The surface this binder covers is part helix and part sheet. On one side, the target's helices present leucines, a methionine and valines among charged side chains. On the other, strands and loops offer aromatic rings, more hydrophobic side chains and exposed backbone. The target is a mandelate racemase/muconate lactonizing enzyme N-terminal domain-containing protein from Paenibacillus, and the binder is a 92-residue minibinder that meets it with two helices.

Target sequence: MEERITGIQLFEVHASCSFHYRKEVMENCRYGLLKLTANGVSGWGECIMAMDDTHFDILKWSKFLYRLKNLTLLEALNTVKLNRGVWGTVKAELVEMAVLDIIVNSQRMPLTDPLLKANRETAVSGEFAGAIFQPDIPTLMEACSAYFVVL

Starting binder: DRRERRRELRELLNDYLEDIEERLEERWEELDERFGDDDDDDDDDDDDDDDDDDEDEYDFIAEFFNMDLSFPRLDRLIDRLYELIDEELRRQ

Structure prediction before any mutation:
């Protein structure tokens, strides 16, 4: 928890998105996958950055991530709390997911969760519901439509 | 000294987990109240009147898709962290 963030990477994946209550499908969703790294341990967050937005600009959208540079994990949680009103809930939860995932991973031994298979389908389909997500980076790089390194 | 610092950091983490969990529940309740689609009761009435949410319907849908994605994952992470905190406390 005193480890400092040393890596911040955001991946954009295009896919259709649906939700299980309403059978609605949006065909042009931009999923965001955030990888934070602290002291050699990584954690991931996920969100939908945009739906049917032809004017979406990932560089502009992702500027808030610069606030995480060189923070400890707890300082990052505090930063999310202090900026939640300006960032909005999607960005706040994206960072919270990634930070909490690092903390879990750093307290556990190497976790190989079968539900988070490192393969192309998992990284592209957007089926990340509730499982600890650890994608295979080469597969993700092949599937993503944009890749942005903040740190 | 380091034990005390670790306990302080653990308590601070627990406070953040509680704050996140409470916020997720409040957010879910707000969306559920604005949903208005599966409970027929509100149909009695137009009356309600002023529900200006029609213009916000697109924002509501986007936020609901995101919460459907984020809530289960955050909830599981929070529960897992509570378990890890409990295990550490029992060892001391």
């Amino acid at each position: 928890m005193e480890e400092r963030i040393t890596g911040i990477q955001l991946f954009e994946v295009h896919a259709s998105c649906s939700f299980h209550y309403r059978k609605e499908v949006m065909e042009n969703c931009r999923y965001g996958l955030l990888k934070l790294t602290a002291n050699g341990v990584s954690g991931w967050g996920e969100c939908i950055m945009a739906m049917d937005d032809t004017h979406f600009d990932i560089l502009k959208w992702s500027k808030f991530l610069y606030r995480l540079k060189n923070l400890t994990l707890l300082e990052a949680l505090n930063t999310v709390k202090l900026n939640r009103g300006v960032w909005g809930t999607v960005k706040a939860e994206l960072v919270e997911m990634a930070v909490l995932d690092i903390i879990v991973n750093s307290q556990r031994m190497p976790l190989t969760d079968p539900l988070l298979k490192a393969n192309r389908e998992t990284a592209v389909s957007g089926e990340f519901a509730g499982a600890i997500f650890q994608p295979d980076i080469p597969t993700l790089m092949e599937a993503c439509s944009a890749y942005f390194v903040v740190l | 000294d380091r034990r005390e610092r670790r306990r302080e950091l653990r308590e601070l983490l627990n406070d953040y987990l509680e704050d996140i969990e409470e916020r997720l529940e409040e957010r879910w309740e707000e969306l559920d109240e604005r949903f208005g689609d599966d409970d027929d009761d509100d149909d009695d009435d137009d009356d309600d009147d002023d529900d200006d949410d029609d213009e916000d319907e697109y924002d509501f849908i986007a936020e609901f898709f995101n919460m459907d994605l984020s809530f289960p994952r955050l909830d599981r992470l929070i529960d897992r962290l509570y378990e890890l905190i409990d295990e550490e406390l029992r060892r001391q």

Every structure and outcome here comes from a computer prediction, and none from an experiment. Each trial makes two mutations in the binder and is compared with the current lead, the best design up to that point.

Trial 1 changes leucine 12 to tryptophan and leucine 77 to lysine, and predicted affinity is much lower. Trp12, in the first helix, spreads over the target's Leu74, Leu77 and Asn78, while the binder's Tyr16 loses its hydrogen bond to Asn78 and finds other partners. Lys77, in the second helix, gains a salt bridge to the target's Asp101 but places a charge against Met97 and Leu100, which may cost more than the bridge repays.

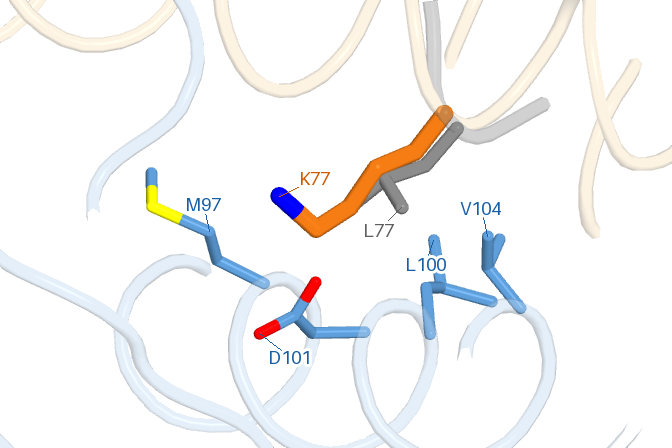
Leucine 77 to lysine beside Met97, Leu100 and Asp101, with the old side chain gray, the new one orange and target residues blue. Dashes in these pictures mark polar contacts in a single prediction; the text counts only contacts that most of the models share.

Trial 2 takes glutamate 63 to glutamine and arginine 73 to asparagine. Predicted affinity drops sharply, and the binder can no longer be placed reliably. Glu63 has no lasting contact, whereas Arg73 hydrogen-bonds to the backbone of the target's Trp44 and pairs with Glu46 and Asp101. Short, neutral asparagine probably cannot span that network.

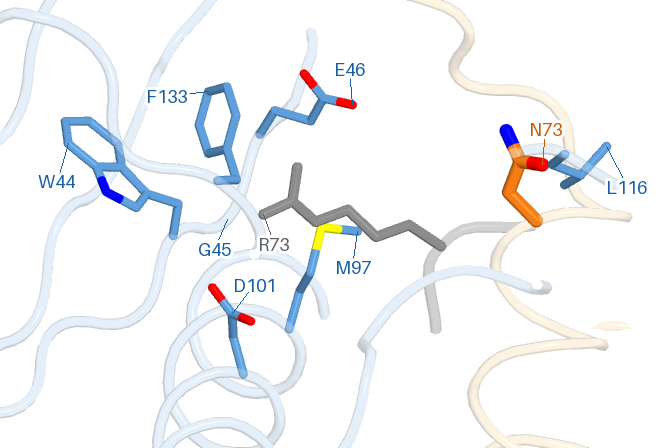
Arginine 73 to asparagine, with the target's Trp44, Glu46, Met97 and Asp101.

With arginine 27 to aspartate and leucine 81 to threonine, trial 3 gives far lower predicted affinity. Arg27 pairs with the target's Glu93; aspartate finds Arg84 instead, but leaves two negative charges close together. Thr81 only grazes the target's Leu100, Ile103 and Val104, where leucine sits snugly. Either change could be responsible.

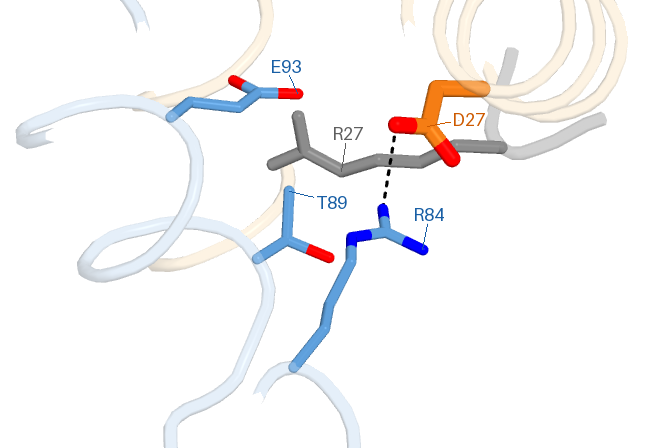
Arginine 27 to aspartate, near the target's Arg84, Thr89 and Glu93.

Trial 4 pairs glutamate 63 to methionine with arginine 80 to lysine, and predicted affinity falls a long way. Position 63 still makes no lasting contact. Lys80 stays against the target's Val104 and gives up contact with the like-charged Arg108, while the binder's Tyr16 trades its hydrogen bond to Asn78 for one to the backbone. These modest shifts do not explain so large a drop.

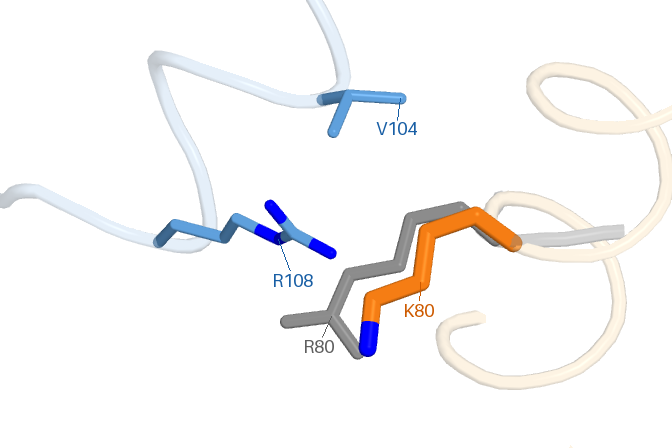
Arginine 80 to lysine, beside the target's Val104 and Arg108.

Trial 5 makes arginine 27 to glutamine and arginine 80 to serine. Predicted affinity is much lower, with no dependable binding arrangement. Glutamine cannot form a salt bridge with the target's Glu93, and serine is probably too short to cover Val104.

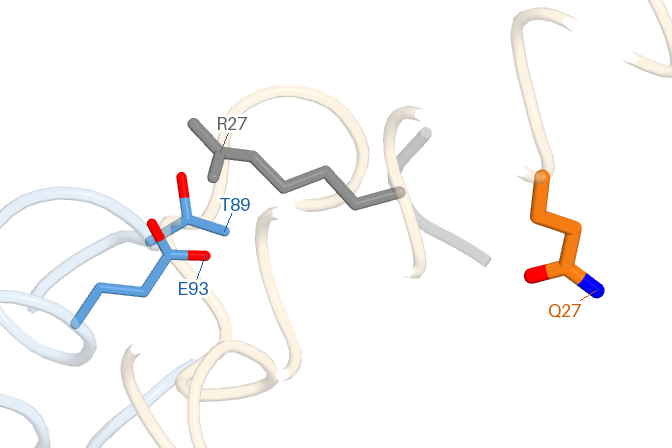
Arginine 27 to glutamine, overlaid on the lead's pose with the target's Thr89 and Glu93.

For isoleucine 61 to lysine and leucine 69 to phenylalanine, in trial 6, predicted affinity comes out far lower. Lys61, like the isoleucine, only brushes the target's Met51. Leu69 rests on the strand residues Tyr31, Cys47 and Ile48; phenylalanine keeps Tyr31 and adds Glu46 but loses the other two, suggesting that the ring fits poorly. The binder's Tyr16 also leaves Asn78.

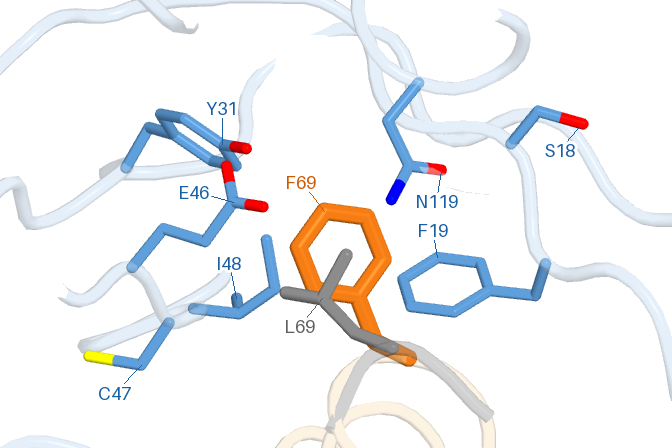
Leucine 69 to phenylalanine, among the target's Tyr31, Glu46, Cys47 and Ile48.

Trial 7 combines aspartate 19 to glutamine with phenylalanine 64 to glutamine. Predicted affinity is much lower and the binder's position is uncertain. Asp19 supplies a salt bridge to the target's Arg84, and Phe64 lies against the rings of the target's Phe19 and Tyr21. Glutamine offers neither the charge nor the aromatic face, so both losses may matter.

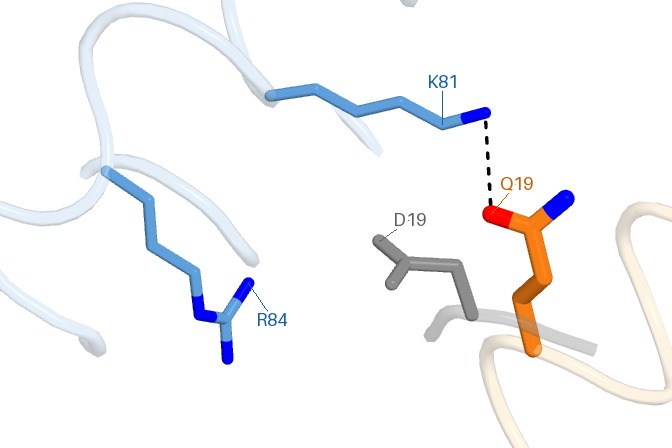
Aspartate 19 to glutamine, with the target's Lys81 and Arg84.

Trial 8 changes leucine 69 to isoleucine and arginine 76 to tyrosine, and predicted affinity is higher. Ile69 keeps the target's Tyr31, Cys47 and Ile48 and adds Glu46. Arg76 only skims the target's Gly130, whereas tyrosine settles on Ile132, and the binder's Arg73 now touches Ala131. Fuller hydrophobic contact plausibly accounts for the gain, though the two contributions cannot be separated. Both mutations go into the current lead.

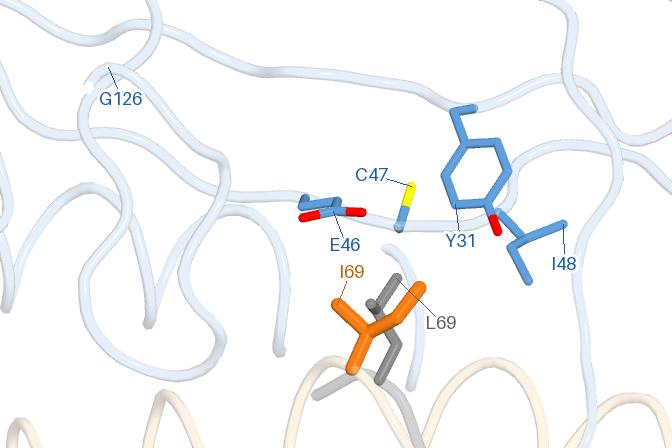
Leucine 69 to isoleucine, among the target's Tyr31, Glu46, Cys47 and Ile48.

In trial 9, arginine 5 to lysine and arginine 10 to asparagine leave predicted affinity far lower, without a trustworthy model of the complex. Near the start of the first helix, Arg5 pairs with the target's Glu2 and Arg10 hardly reaches Met1. Lysine keeps the charge, so these contacts give no clear explanation.

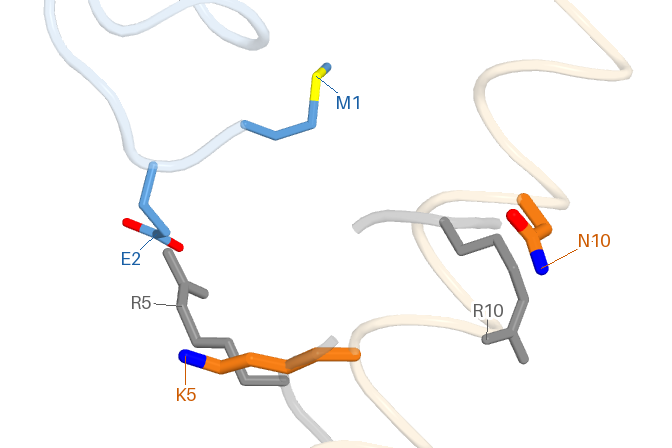
Arginine 5 to lysine and arginine 10 to asparagine, near the target's Met1 and Glu2.

Trial 10 introduces arginine 73 to proline and leucine 74 to asparagine. Predicted affinity falls steeply, and no reliable pose emerges. Proline gives up Arg73's bonds to the target's Trp44, Ala131 and Asp101, and tends to disrupt helices. Asparagine puts a polar group where the binder's Leu74 lies against the target's Met97 and the side chains of Glu93 and Glu96.

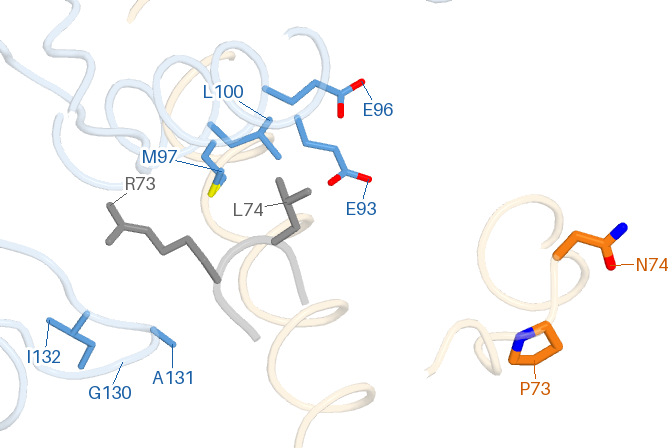
Arginine 73 to proline and leucine 74 to asparagine, overlaid on the lead's pose near the target's Glu93, Met97 and Ala131.

Arginine 27 to tyrosine and arginine 73 to histidine make up trial 11, where predicted affinity is much lower and placement is in doubt. The arginines pair with the target's Glu93 and Asp101, respectively. Neutral tyrosine and shorter, mostly uncharged histidine are unlikely to replace those salt bridges.

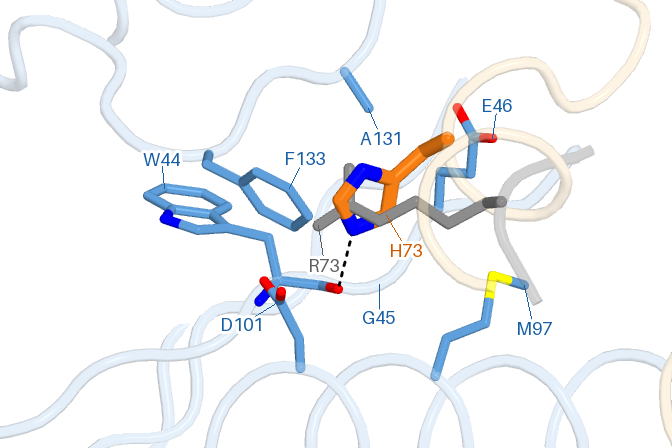
Arginine 73 to histidine, with the target's Trp44, Met97, Asp101 and Ala131.

Trial 12 changes arginine 23 to phenylalanine and tyrosine 76 to methionine. Predicted affinity is far lower, and the binder finds no convincing position. Although Arg23 sits near the target's like-charged Arg84, it bridges to both Glu93 and Glu96, which phenylalanine cannot do. Methionine also removes the ring resting on the target's Ile132.

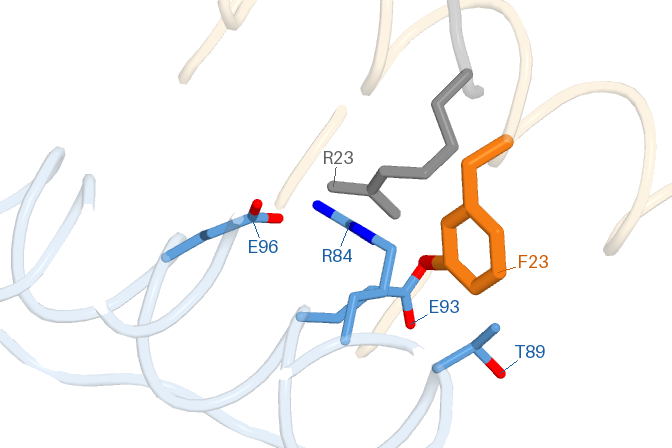
Arginine 23 to phenylalanine, among the target's Arg84, Glu93 and Glu96.

With phenylalanine 35 to leucine and alanine 62 to tyrosine in trial 13, predicted affinity is higher. Position 35, in the first helix, moves its contact from the target's Arg22 to Tyr21. Ala62 scarcely reaches the target's Met51, but tyrosine lies against Ile48, Met49, Met51 and Val90 and hydrogen-bonds to the backbone of the first two. The binder's Ile61 also closes onto Met51. A ring with a polar tip suits this mix of greasy side chains and open backbone, making Tyr62 the likelier contributor, though it is not tested alone. The current lead takes both mutations.

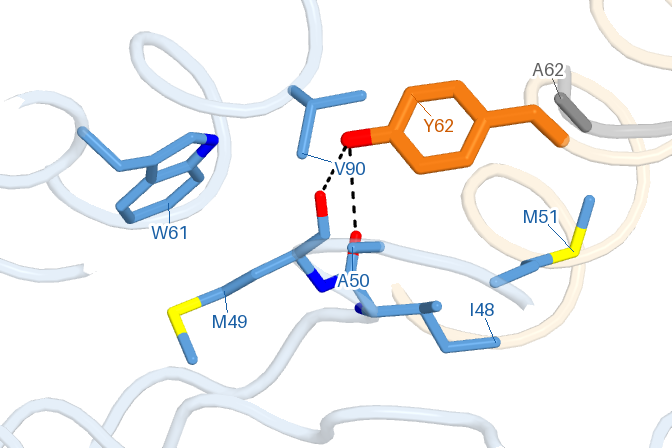
Alanine 62 to tyrosine, with the target's Ile48, Met49, Met51 and Val90.

Trial 14 tries glycine 36 to aspartate and leucine 74 to tryptophan, and predicted affinity is much lower, with the pose unresolved. Gly36 has no regular partner on the target. The binder's Leu74 already fits against the target's Glu93, Glu96 and Met97, so tryptophan may be too bulky.

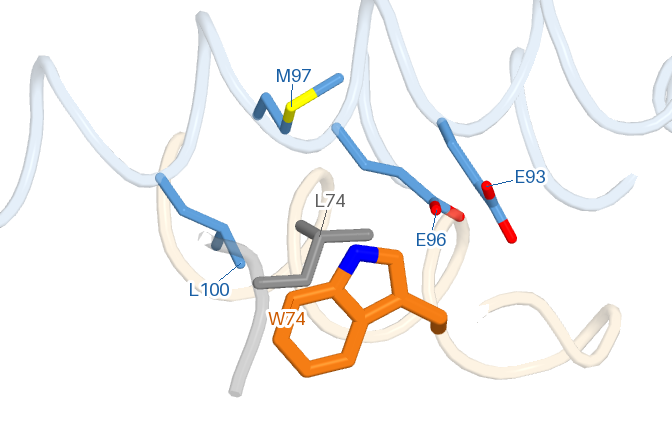
Leucine 74 to tryptophan, overlaid on the lead's pose with the target's Glu93, Glu96 and Met97.

After tyrosine 62 to valine and leucine 77 to tryptophan in trial 15, predicted affinity drops sharply and the modelled complex is unreliable. Valine cannot make tyrosine's side-chain hydrogen bonds to the target's Ile48 and Met49. Tryptophan may crowd the space that the binder's Leu77 fills between the target's Met97, Leu100, Asp101 and Val104.

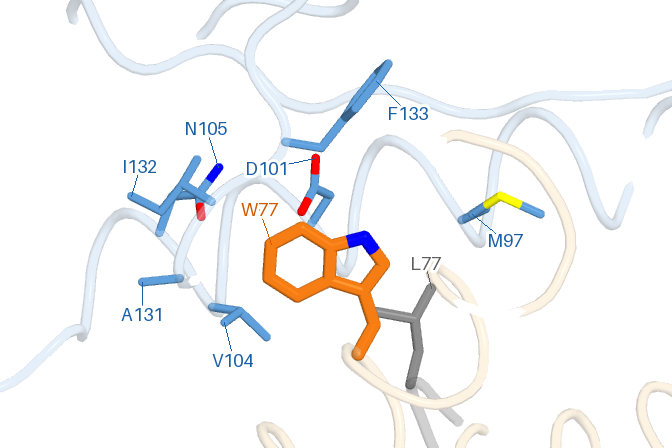
Leucine 77 to tryptophan, beside the target's Met97, Asp101 and Val104.

Trial 16 brings tyrosine 16 to leucine and isoleucine 61 to tryptophan. Predicted affinity is far lower, with no settled placement. Tyr16 rests on the target's Leu77 and hydrogen-bonds to Asn78, which takes a polar group that leucine lacks. Ile61 lies against the target's Phe19 and Met51, where a large ring may not fit.

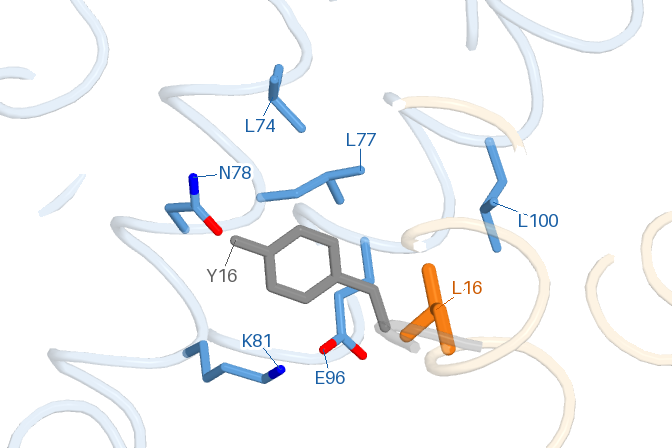
Tyrosine 16 to leucine, near the target's Leu74, Leu77 and Asn78.

Trial 17 changes aspartate 38 to phenylalanine and asparagine 66 to serine, and predicted affinity is lower. Position 38, in a loop, has no stable contact either way. Asn66 hydrogen-bonds to the backbone of the target's Ile48 and touches Val90; the shorter serine loses the bond and only brushes both. The binder's Asp68 gains backbone hydrogen bonds to the target's His20 and Tyr21, but its Glu57, Ile61 and Phe64 each lose a contact, so the exchange appears unfavorable.

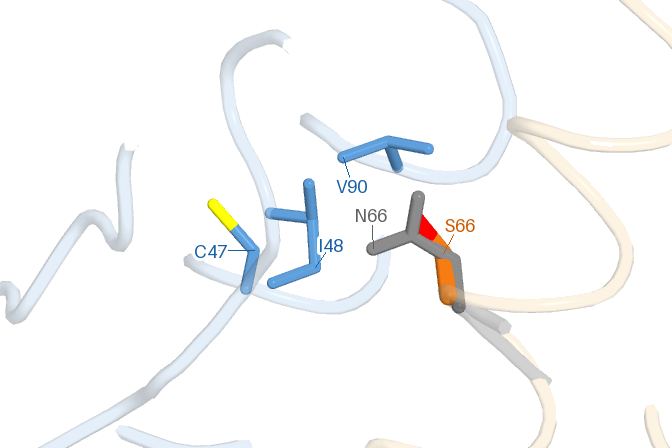
Asparagine 66 to serine, with the target's Cys47, Ile48 and Val90.

The best design overall is the one from trial 13. It carries Leu35, Tyr62, Ile69 and Tyr76, has higher predicted affinity than the start, and its interface is modelled with confidence.

Final binder: DRRERRRELRELLNDYLEDIEERLEERWEELDERLGDDDDDDDDDDDDDDDDDDEDEYDFIYEFFNMDISFPRLDYLIDRLYELIDEELRRQ

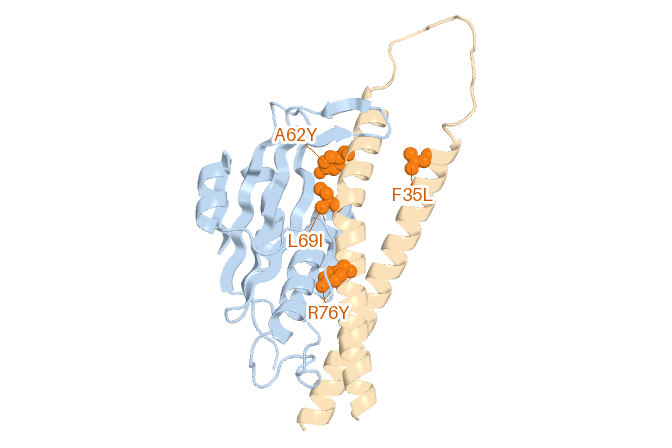
The whole final complex, with the target pale blue, the binder pale orange and side chains that differ from the start as orange spheres.

Because mutations come in pairs, preferences at single positions remain inferences. On the target's strands, the predictions favor hydrophobic cover combined with hydrogen bonds to the backbone. The binder's Tyr62 and Asn66 supply those bonds around the target's Ile48, while its Ile61, Phe64, Phe65 and Ile69 cover the surrounding surface, including the target's Phe19 and Met51. The binder's Tyr76 adds a ring against a nearby loop, at Phe128 in the final model.

Along the target's helices, the predictions favor leucines at binder positions 74, 77 and 81, facing the stretch from Met97 to Val104, and a tyrosine at 16 for the target's Asn78. They also favor matched charges: binder arginines at 23, 27 and 73 for the target's Glu96, Glu93 and Asp101, and an aspartate at 19 for its Arg84. They argue against neutralizing or reversing those charges, shortening the residues that reach the backbone, and putting polar groups or tryptophan into the leucine sites. Added bulk looks most promising where the existing side chain falls just short of the target.